The target is a MerR family transcriptional regulator from Lactococcus, possibly just one domain of it.

Target sequence: MKELKMPTIQEVSRKFKVSSSSIRFYERKGFLSIPRDKNGNRIFDEESLTRLELVLHYRTAGVSLEDIHEIFKNYMNHQVSVQLLKKTAQDLDNKIAELEKTRVFLADKIIFHEQLAQKEKG

Starting minibinder sequence: SEERERERAIIEWMDDVLSKIIKYLKRLKAQGIDIDEVPGNPEKGKMSREDIEEDLADAERNIKELNLTPEQRAEFEAQVAEIRRLLAQ

Here is the predicted structure of the unmutated complex.
């Protein structure tokens, strides 16, 4: 049976589609606490990978670095996290609504041109 | 296999990161920006000298350890040398 090895920062970078520089940046900001082996190499254990994935999801959702810091700093104060996340969720909902309007517009234009193309053939 | 997939991921990482660093350093030089005055902020596309040196050291180690074709090795080594030349300016 093959021995399980912890991934390197390069492998993590490829898997999560994030630059090595960004991973190190999040570590410098205190969002990640990645253990090191005796040679100083990062040990991307399950906890580290879960934490990185969480940070990346918050960033993709539009949560600011400052708000991530407050959420992690106030880990036991769930009301703070709820308020910050609800604000971001409302902003995201607004963006989704705008995209849905655009999708409807495109669908209508496709139908319009399909109907004209059929009459021209016809 | 899992080992072959790990090697492919590292090769793809080197292919992507080395070309991006070269373009970045050339852009800074064209703009007259001293790399030693750039604070690291990778989300905003700002790599410090330290950020670049860490990626470069990782690339150099992987070039030595991976089973690269002669063509791949030559290309990666040339990119590393170009980055070192640009950093020395």
């Amino acid at each position: 049976m093959k021995e399980l090895k912890m991934p390197t920062i390069q492998e993590v970078s490829r898997k999560f589609k994030v630059s090595s520089s960004s991973i190190r940046f999040y570590e410098r900001k205190g969002f990640l606490s990645i253990p090191r082996d005796k040679n100083g190499n990062r040990i991307f254990d399950e906890e580290s990978l879960t934490r990185l994935e969480l940070v990346l999801h918050y960033r993709t959702a539009g949560v600011s670095l400052e708000d991530i810091h407050e959420i992690f700093k106030n880990y036991m104060n769930h009301q703070v996290s709820v308020q910050l996340l609800k604000k971001t969720a409302q902003d995201l909902d607004n963006k989704i609504a705008e995209l849905e309007k655009t999708r409807v517009f495109l669908a209508d234009k496709i139908i319009f041109h399909e109907q004209l193309a059929q009459k021209e053939k016809g | 296999s899992e080992e072959r997939e790990r090697e492919r991921a590292i090769i793809e990482w080197m292919d992507d990161v080395l070309s991006k660093i070269i373009k970045y350093l050339k852009r800074l030089k064209a703009q007259g920006i001293d790399i030693d005055e750039v604070p690291g902020n990778p989300e905003k596309g700002k790599m410090s000298r330290e950020d670049i040196e860490e990626d470069l050291a990782d690339a150099e180690r992987n070039i030595k350890e991976l089973n690269l074709t002669p063509e791949q090795r030559a290309e990666f080594e040339a990119q590393v040398a170009e980055i070192r030349r640009l950093l020395a300016q």

All structures and binding outcomes described here were computed, and none was measured in an experiment.

Round 1 tested K29→I, which left the predicted stability of the complex essentially unchanged. Position 29 lay in the binder's first helix, where neither lysine nor isoleucine made lasting contact with the target. Binder I10 came to rest against target Q10 in the new model, to no evident benefit. The starting design remained the template, the best design so far, on which the next replacement was made.

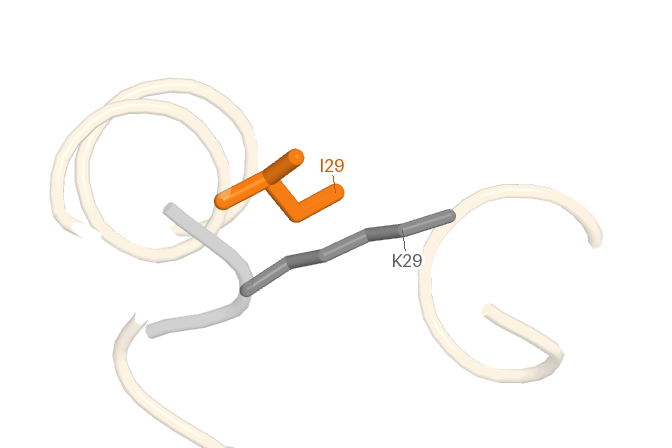
K29→I, with no target residue near enough to draw; close-ups show the old side chain in gray, the new one in orange and target residues in blue. The close-ups each come from a single predicted structure, whose polar contacts are dashed; the description keeps to bonds found in a majority of the models.

In round 2, A9→D + N62→H was predicted to destabilize the complex. Both replacements looked useful locally. In the first helix, aspartate kept the alanine's contact with target R14 and added a salt bridge to it. In the second, histidine packed and hydrogen-bonded with target Q10, which the asparagine had only grazed. Elsewhere, however, binder W13 lost its packing against target R14, and binder E43 its packing against target F25. The new polar contacts may not have repaid those losses and the cost of shedding water, but neither replacement could be blamed individually. Both were dropped.

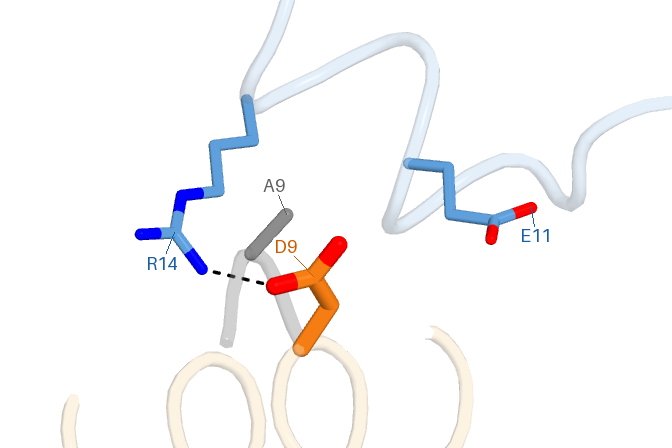
A9→D, shown with target E11 and R14.

Round 3 made the single replacement A9→I and gave a predicted gain. Alanine had touched only target R14, whereas the larger, branched isoleucine lay against both E11 and R14. Although these target residues end in charged groups, their side chains have hydrocarbon stems that a nonpolar neighbor can cover, which probably explained the improvement. The design with I9 became the template.

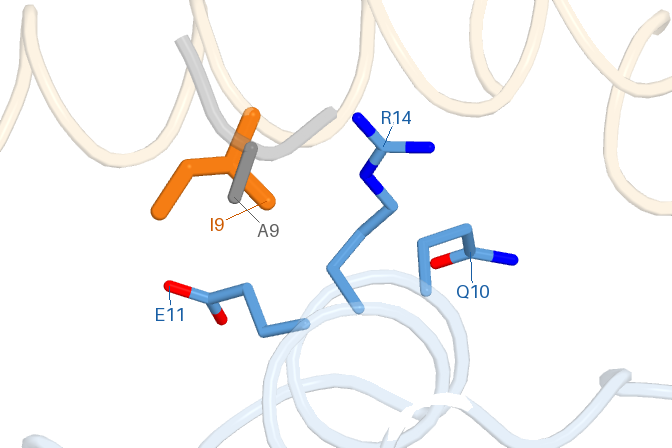
A9→I beside target Q10, E11 and R14.

E54→D, in round 4, made no appreciable difference to predicted stability. The glutamate, in the second helix, had packed against target R24 and formed salt bridges with target R24 and R28. Aspartate, shorter by one carbon, kept the packing but neither bridge. Binder W13 also slipped off target R14. Meanwhile binder E5 paired with target R14, binder R6 met target T8, and binder D55 hydrogen-bonded to target S20, so these shifts may have offset the losses. The template kept E54.

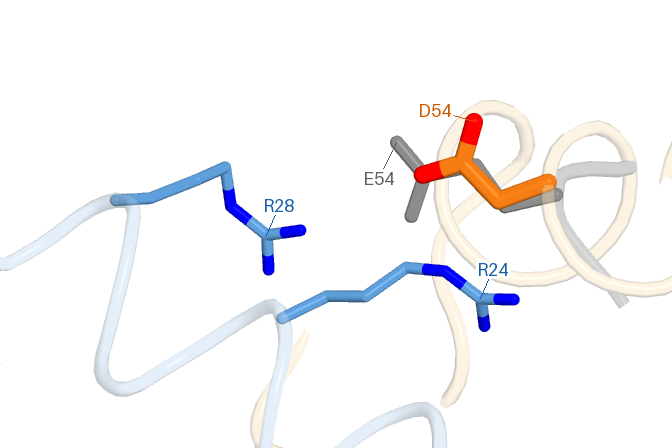
E54→D with target R24 and R28.

Round 5 combined D16→E + M47→L, a pair predicted to stabilize the complex. The contacts offered little explanation. In the first helix, D16 had brushed target R14, and the glutamate had no persistent partner. In the loop between the first two helices, M47 had made no regular contact, and leucine only skimmed target S21. Binder R6 settled against target T8 and K5, despite sharing the latter's positive charge, while binder W13 lost its packing on target R14 and binder D58 its hydrogen bond to target Q10. Glutamate generally suits a helix better than aspartate, so an effect within the binder was possible, though untested. Both replacements entered the template.

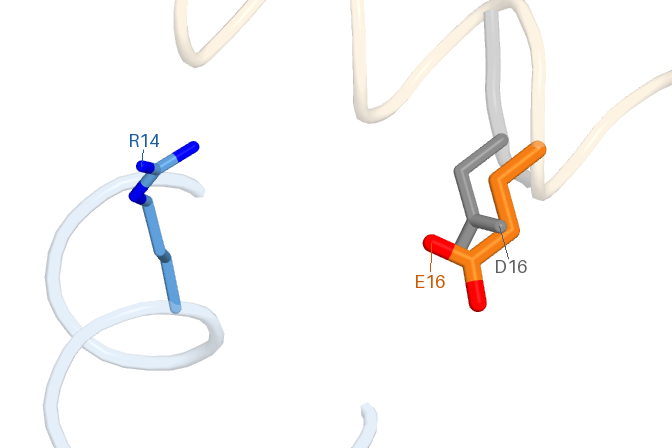
D16→E near target R14.

The replacement in round 6 was K46→E, and the prediction was neutral. This loop position had no sustained contact with the target under either charge. Nearby, binder P42, E43 and D51 gained backbone hydrogen bonds, the first two with target S22 and the last with target R24, and binder R6 drew away from target K5. These adjustments brought no net advantage, and the template stayed as it was.

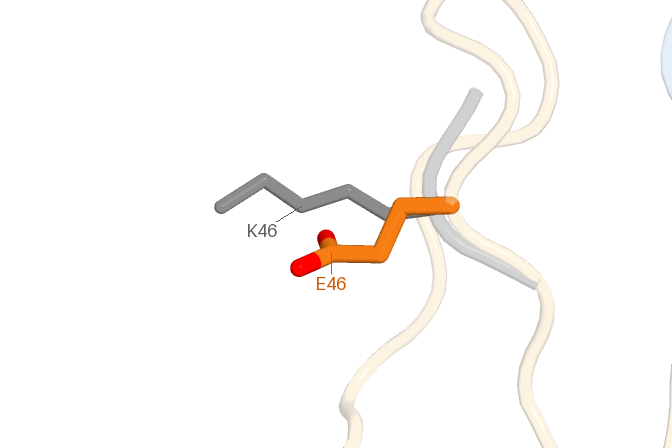
K46→E, with no target residue close enough to appear.

For I10→S + D55→Y, in round 7, the result was a large predicted loss. Binder I10, in the first helix, had packed against target Q10, which the small serine hardly reached. Binder D55, in the second helix, had hydrogen-bonded to target S20 and S21 and formed a salt bridge with target R24. Tyrosine lay against both serines and hydrogen-bonded to S21, including its backbone, but had no charge to offer the arginine. A small acid plausibly fitted this polar patch better than a bulky ring, although the lost packing at position 10 could also have mattered. Neither replacement was kept.

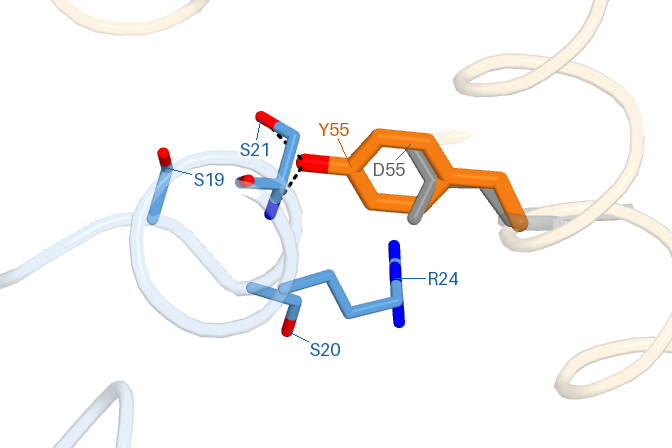
D55→Y among target S19, S20, S21 and R24.

Round 8 introduced G40→S + K46→E + E65→N, for a predicted gain. In the loop, glycine had been in faint contact with target F25, and serine now made a hydrogen bond to target R28. Position 46 and position 65, in the second helix, stayed clear of the target before and after. Along the first helix, binder W13 regained its packing on target R14 and binder E16 formed a salt bridge with that arginine. Binder R6 exchanged its packing against target K5 and T8 for a hydrogen bond to the K5 backbone. The serine's bond was an appealing explanation, since K46→E alone had been neutral, but its effect was never separated from that of E65→N. All three were carried into the template.

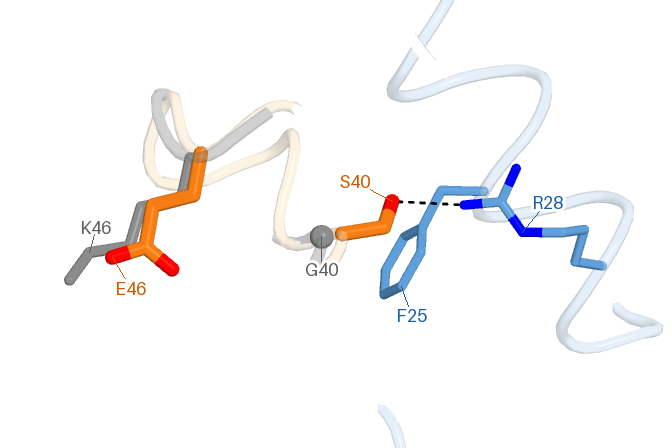
G40→S and K46→E, shown with target F25 and R28.

A large predicted loss followed E43→K in round 9. From the loop, the glutamate had packed and hydrogen-bonded with target Y26 and formed a salt bridge with target R59. Lysine gave up all of this and put a positive charge close to the arginine, probably turning attraction into repulsion. Binder P42 also left target S21, and binder W13 and E16 lost hold of target R14. New contacts from binder E5 to target R14 and from binder D55 to target S20 did not compensate, and E43 was retained.

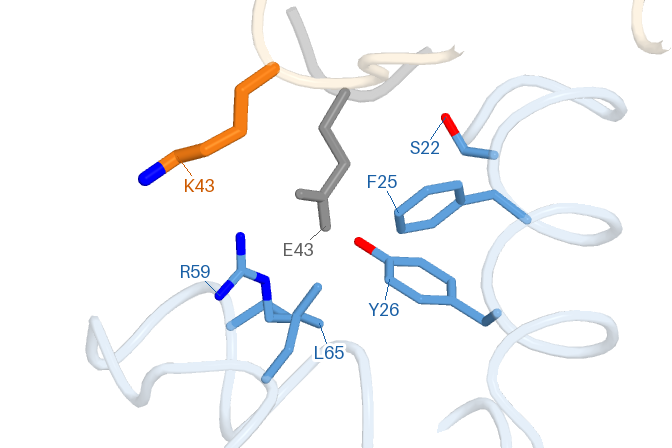
E43→K facing target S22, F25, Y26, R59 and L65.

Round 10 tried E43→Y, which was predicted to destabilize the complex, though less severely than lysine. Tyrosine spread across target Y26, R59 and L65 and hydrogen-bonded to R59. It lacked the glutamate's salt bridge and its hydrogen bond to Y26, and binder P42 again came off target S21. The order of glutamate, then tyrosine, then lysine suggested that charge mattered more here than the amount of surface covered. The template was unchanged.

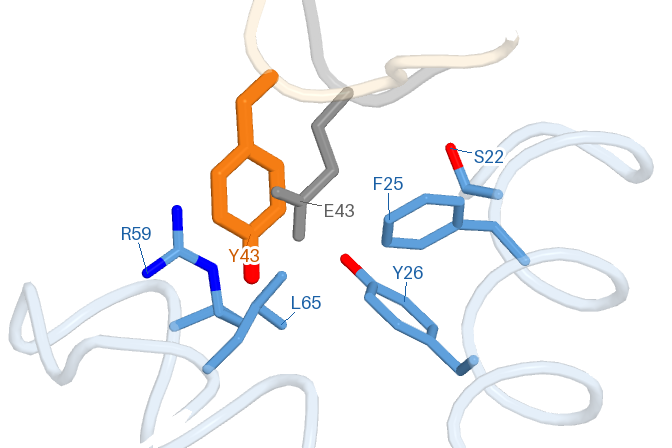
E43→Y with target S22, F25, Y26, R59 and L65.

With R6→K + L47→Y, round 11 produced a predicted loss. Near the start of the first helix, lysine reproduced the arginine's contacts: hydrogen bonds to the backbone of target K5 and M6, and packing and a salt bridge with target E11. In the loop, tyrosine pressed on target S21, which leucine had only skimmed. The visible losses lay elsewhere, as binder W13 and E16 both parted from target R14. The contacts did not reveal which replacement was responsible, and both were discarded.

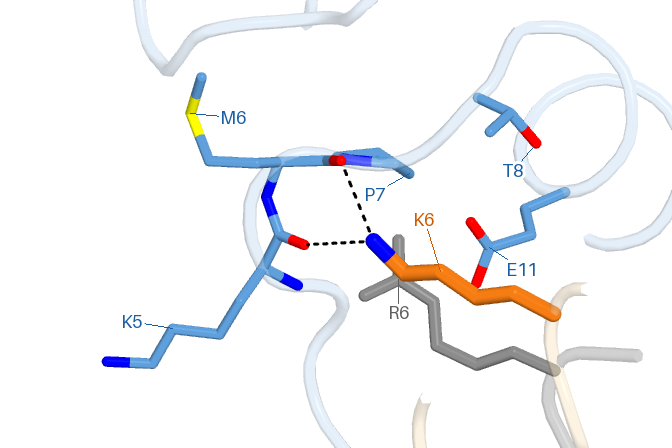
R6→K alongside target K5, M6, P7, T8 and E11.

I9→H was tested alone in round 12 and was predicted to destabilize the complex. Where isoleucine had covered target E11 and R14, histidine made only glancing contact with R14. Binder W13 and E16 lost their contacts with that arginine too, and binder D58 lost its hydrogen bond to target Q10. A flat, polar ring seemed a poorer match for the two hydrocarbon stems than a branched aliphatic group, in line with round 3. Isoleucine stayed in the template.

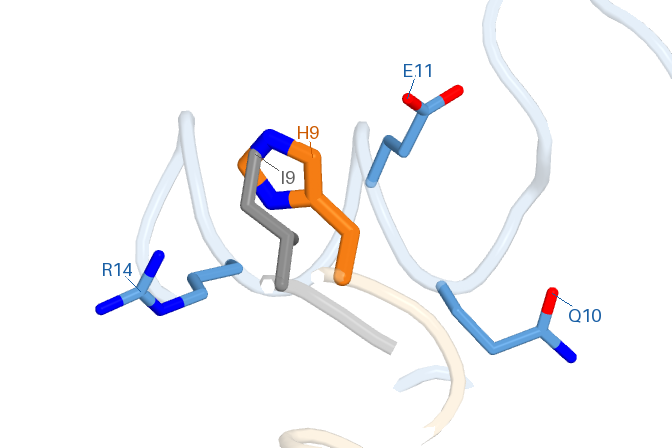
I9→H next to target Q10, E11 and R14.

Round 13 applied R6→S + I9→P + E54→H, and the predicted loss was large. Serine kept none of the arginine's contacts with target K5, M6 and E11. Proline still touched target R14 but no longer E11, and, lacking a backbone amide hydrogen, it may have distorted the first helix. Histidine preserved the packing on target R24 without the glutamate's salt bridge. Since all three positions gave something up at once, their shares could not be told apart. The set was not adopted.

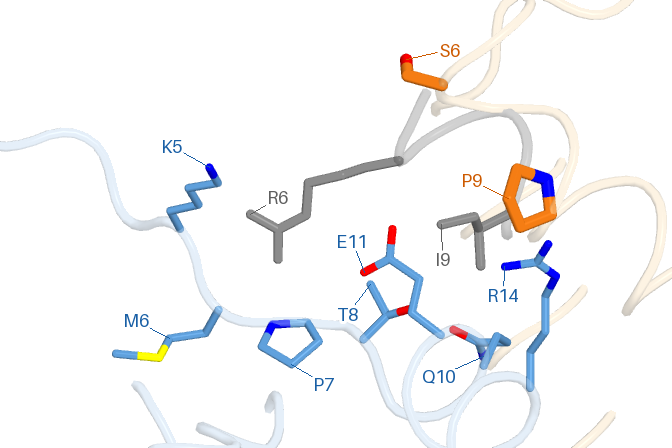
R6→S and I9→P, shown with target K5, M6, T8, Q10, E11 and R14.

In round 14, R6→N + L47→S + D51→P was predicted to destabilize the complex greatly. The binder could not be placed on the target with confidence, so no new contacts could be trusted. In the template, binder R6 had engaged target K5, M6 and E11, and binder L47 had grazed target S21. Binder D51, in the second helix, had made a backbone hydrogen bond with target R24 and a salt bridge with target R28. Removing charged partners on both helices while putting proline into one might have undone the interface. The template was left alone.

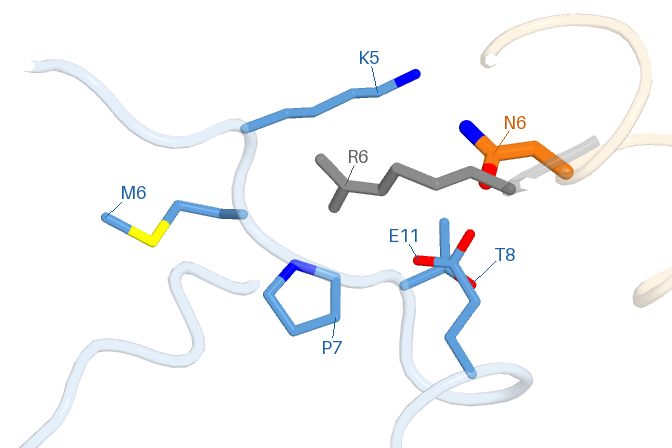
R6→N with target K5, M6, P7, T8 and E11.

P42→L, the replacement in round 15, brought a large predicted loss. The loop proline had nestled against target S21, S22 and F25. Leucine kept S22 and F25 but traded S21 for target Y26, and binder E43 lost both its packing and its hydrogen bond with that tyrosine. The longer side chain may have crowded out its neighbor, and the loop may also have depended on proline's rigidity. A new contact between binder R61 and target N41 did not make up for this, and P42 was kept.

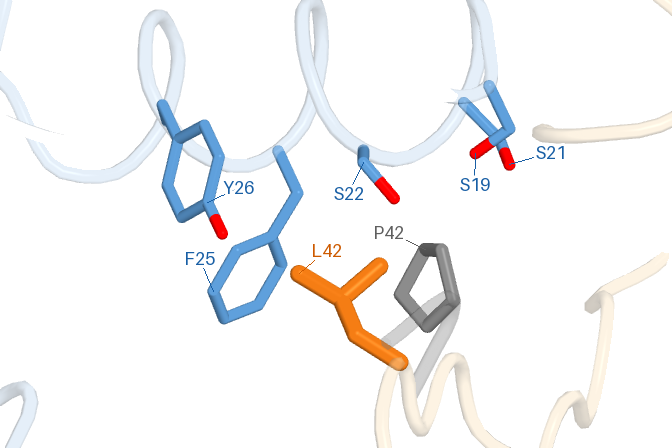
P42→L against target S19, S21, S22, F25 and Y26.

Round 16 tested I9→E + D55→E + K64→R, which was predicted to destabilize the complex strongly. Glutamate at position 9 gave up the isoleucine's packing and set a negative charge near target E11. At position 55, the longer acid kept the salt bridge with target R24 but moved its hydrogen bond from target S21 to S20. Position 64, in the second helix, remained out of contact. Along the first helix, binder R6 lost its bond to the backbone of target K5, binder E12 its salt bridge with target R14, and binder W13 its hydrogen bond to target S20. Repulsion at position 9 was a plausible cause, though it was not isolated. None of the three was kept.

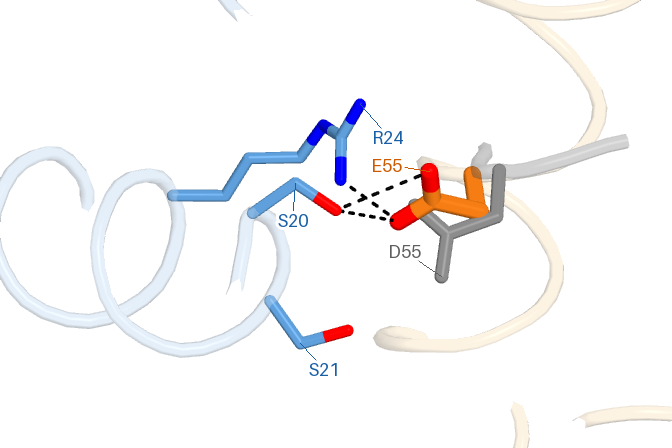
D55→E with target S20, S21 and R24.

The best design overall was the template from round 8, carrying A9→I + D16→E + G40→S + K46→E + M47→L + E65→N. It showed a large predicted gain over the starting design, and its interface was modelled with confidence.

Final sequence: SEERERERIIIEWMDEVLSKIIKYLKRLKAQGIDIDEVPSNPEKGELSREDIEEDLADAERNIKNLNLTPEQRAEFEAQVAEIRRLLAQ

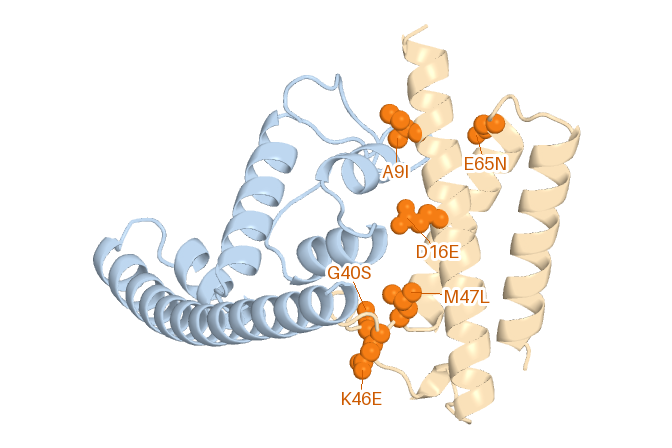
The whole final complex, with the target in pale blue, the binder in pale orange and side chains that differ from the start as orange spheres.

Taken together, the predictions favored a binder that met this target's arginines mostly with acids and added close nonpolar packing at a few sites. On the first helix, they favored a branched hydrophobic residue at position 9, covering target E11 and R14. Around it, binder R6 paired with target E11, binder E12 and E16 paired with target R14, and binder W13 packed against target Q10 and R14 while hydrogen-bonding to S20.

The loop held the clearest preferences: proline at 42 against target S21, S22 and F25, and glutamate at 43 for target Y26 and R59. Binder S40 added a hydrogen bond to target R28. On the second helix, binder D51, E54, D55 and D58 formed an acidic face toward target R24 and R28, with hydrogen bonds from D55 to target S21, D58 to target Q10 and R61 to target N41. Position 54 tolerated the shorter acid, and the replacements tried alone at 29 and 46, away from the target, made little difference.

The predictions argued against lysine or tyrosine at 43, leucine at 42 and histidine at 9. With less certainty, because they appeared only in combinations, they also disfavored an acid at 9, proline within either helix, a larger residue at 55 and replacing R6. Extra contacts at a replaced position were not enough for a predicted gain, and they repeatedly came at the expense of contacts elsewhere.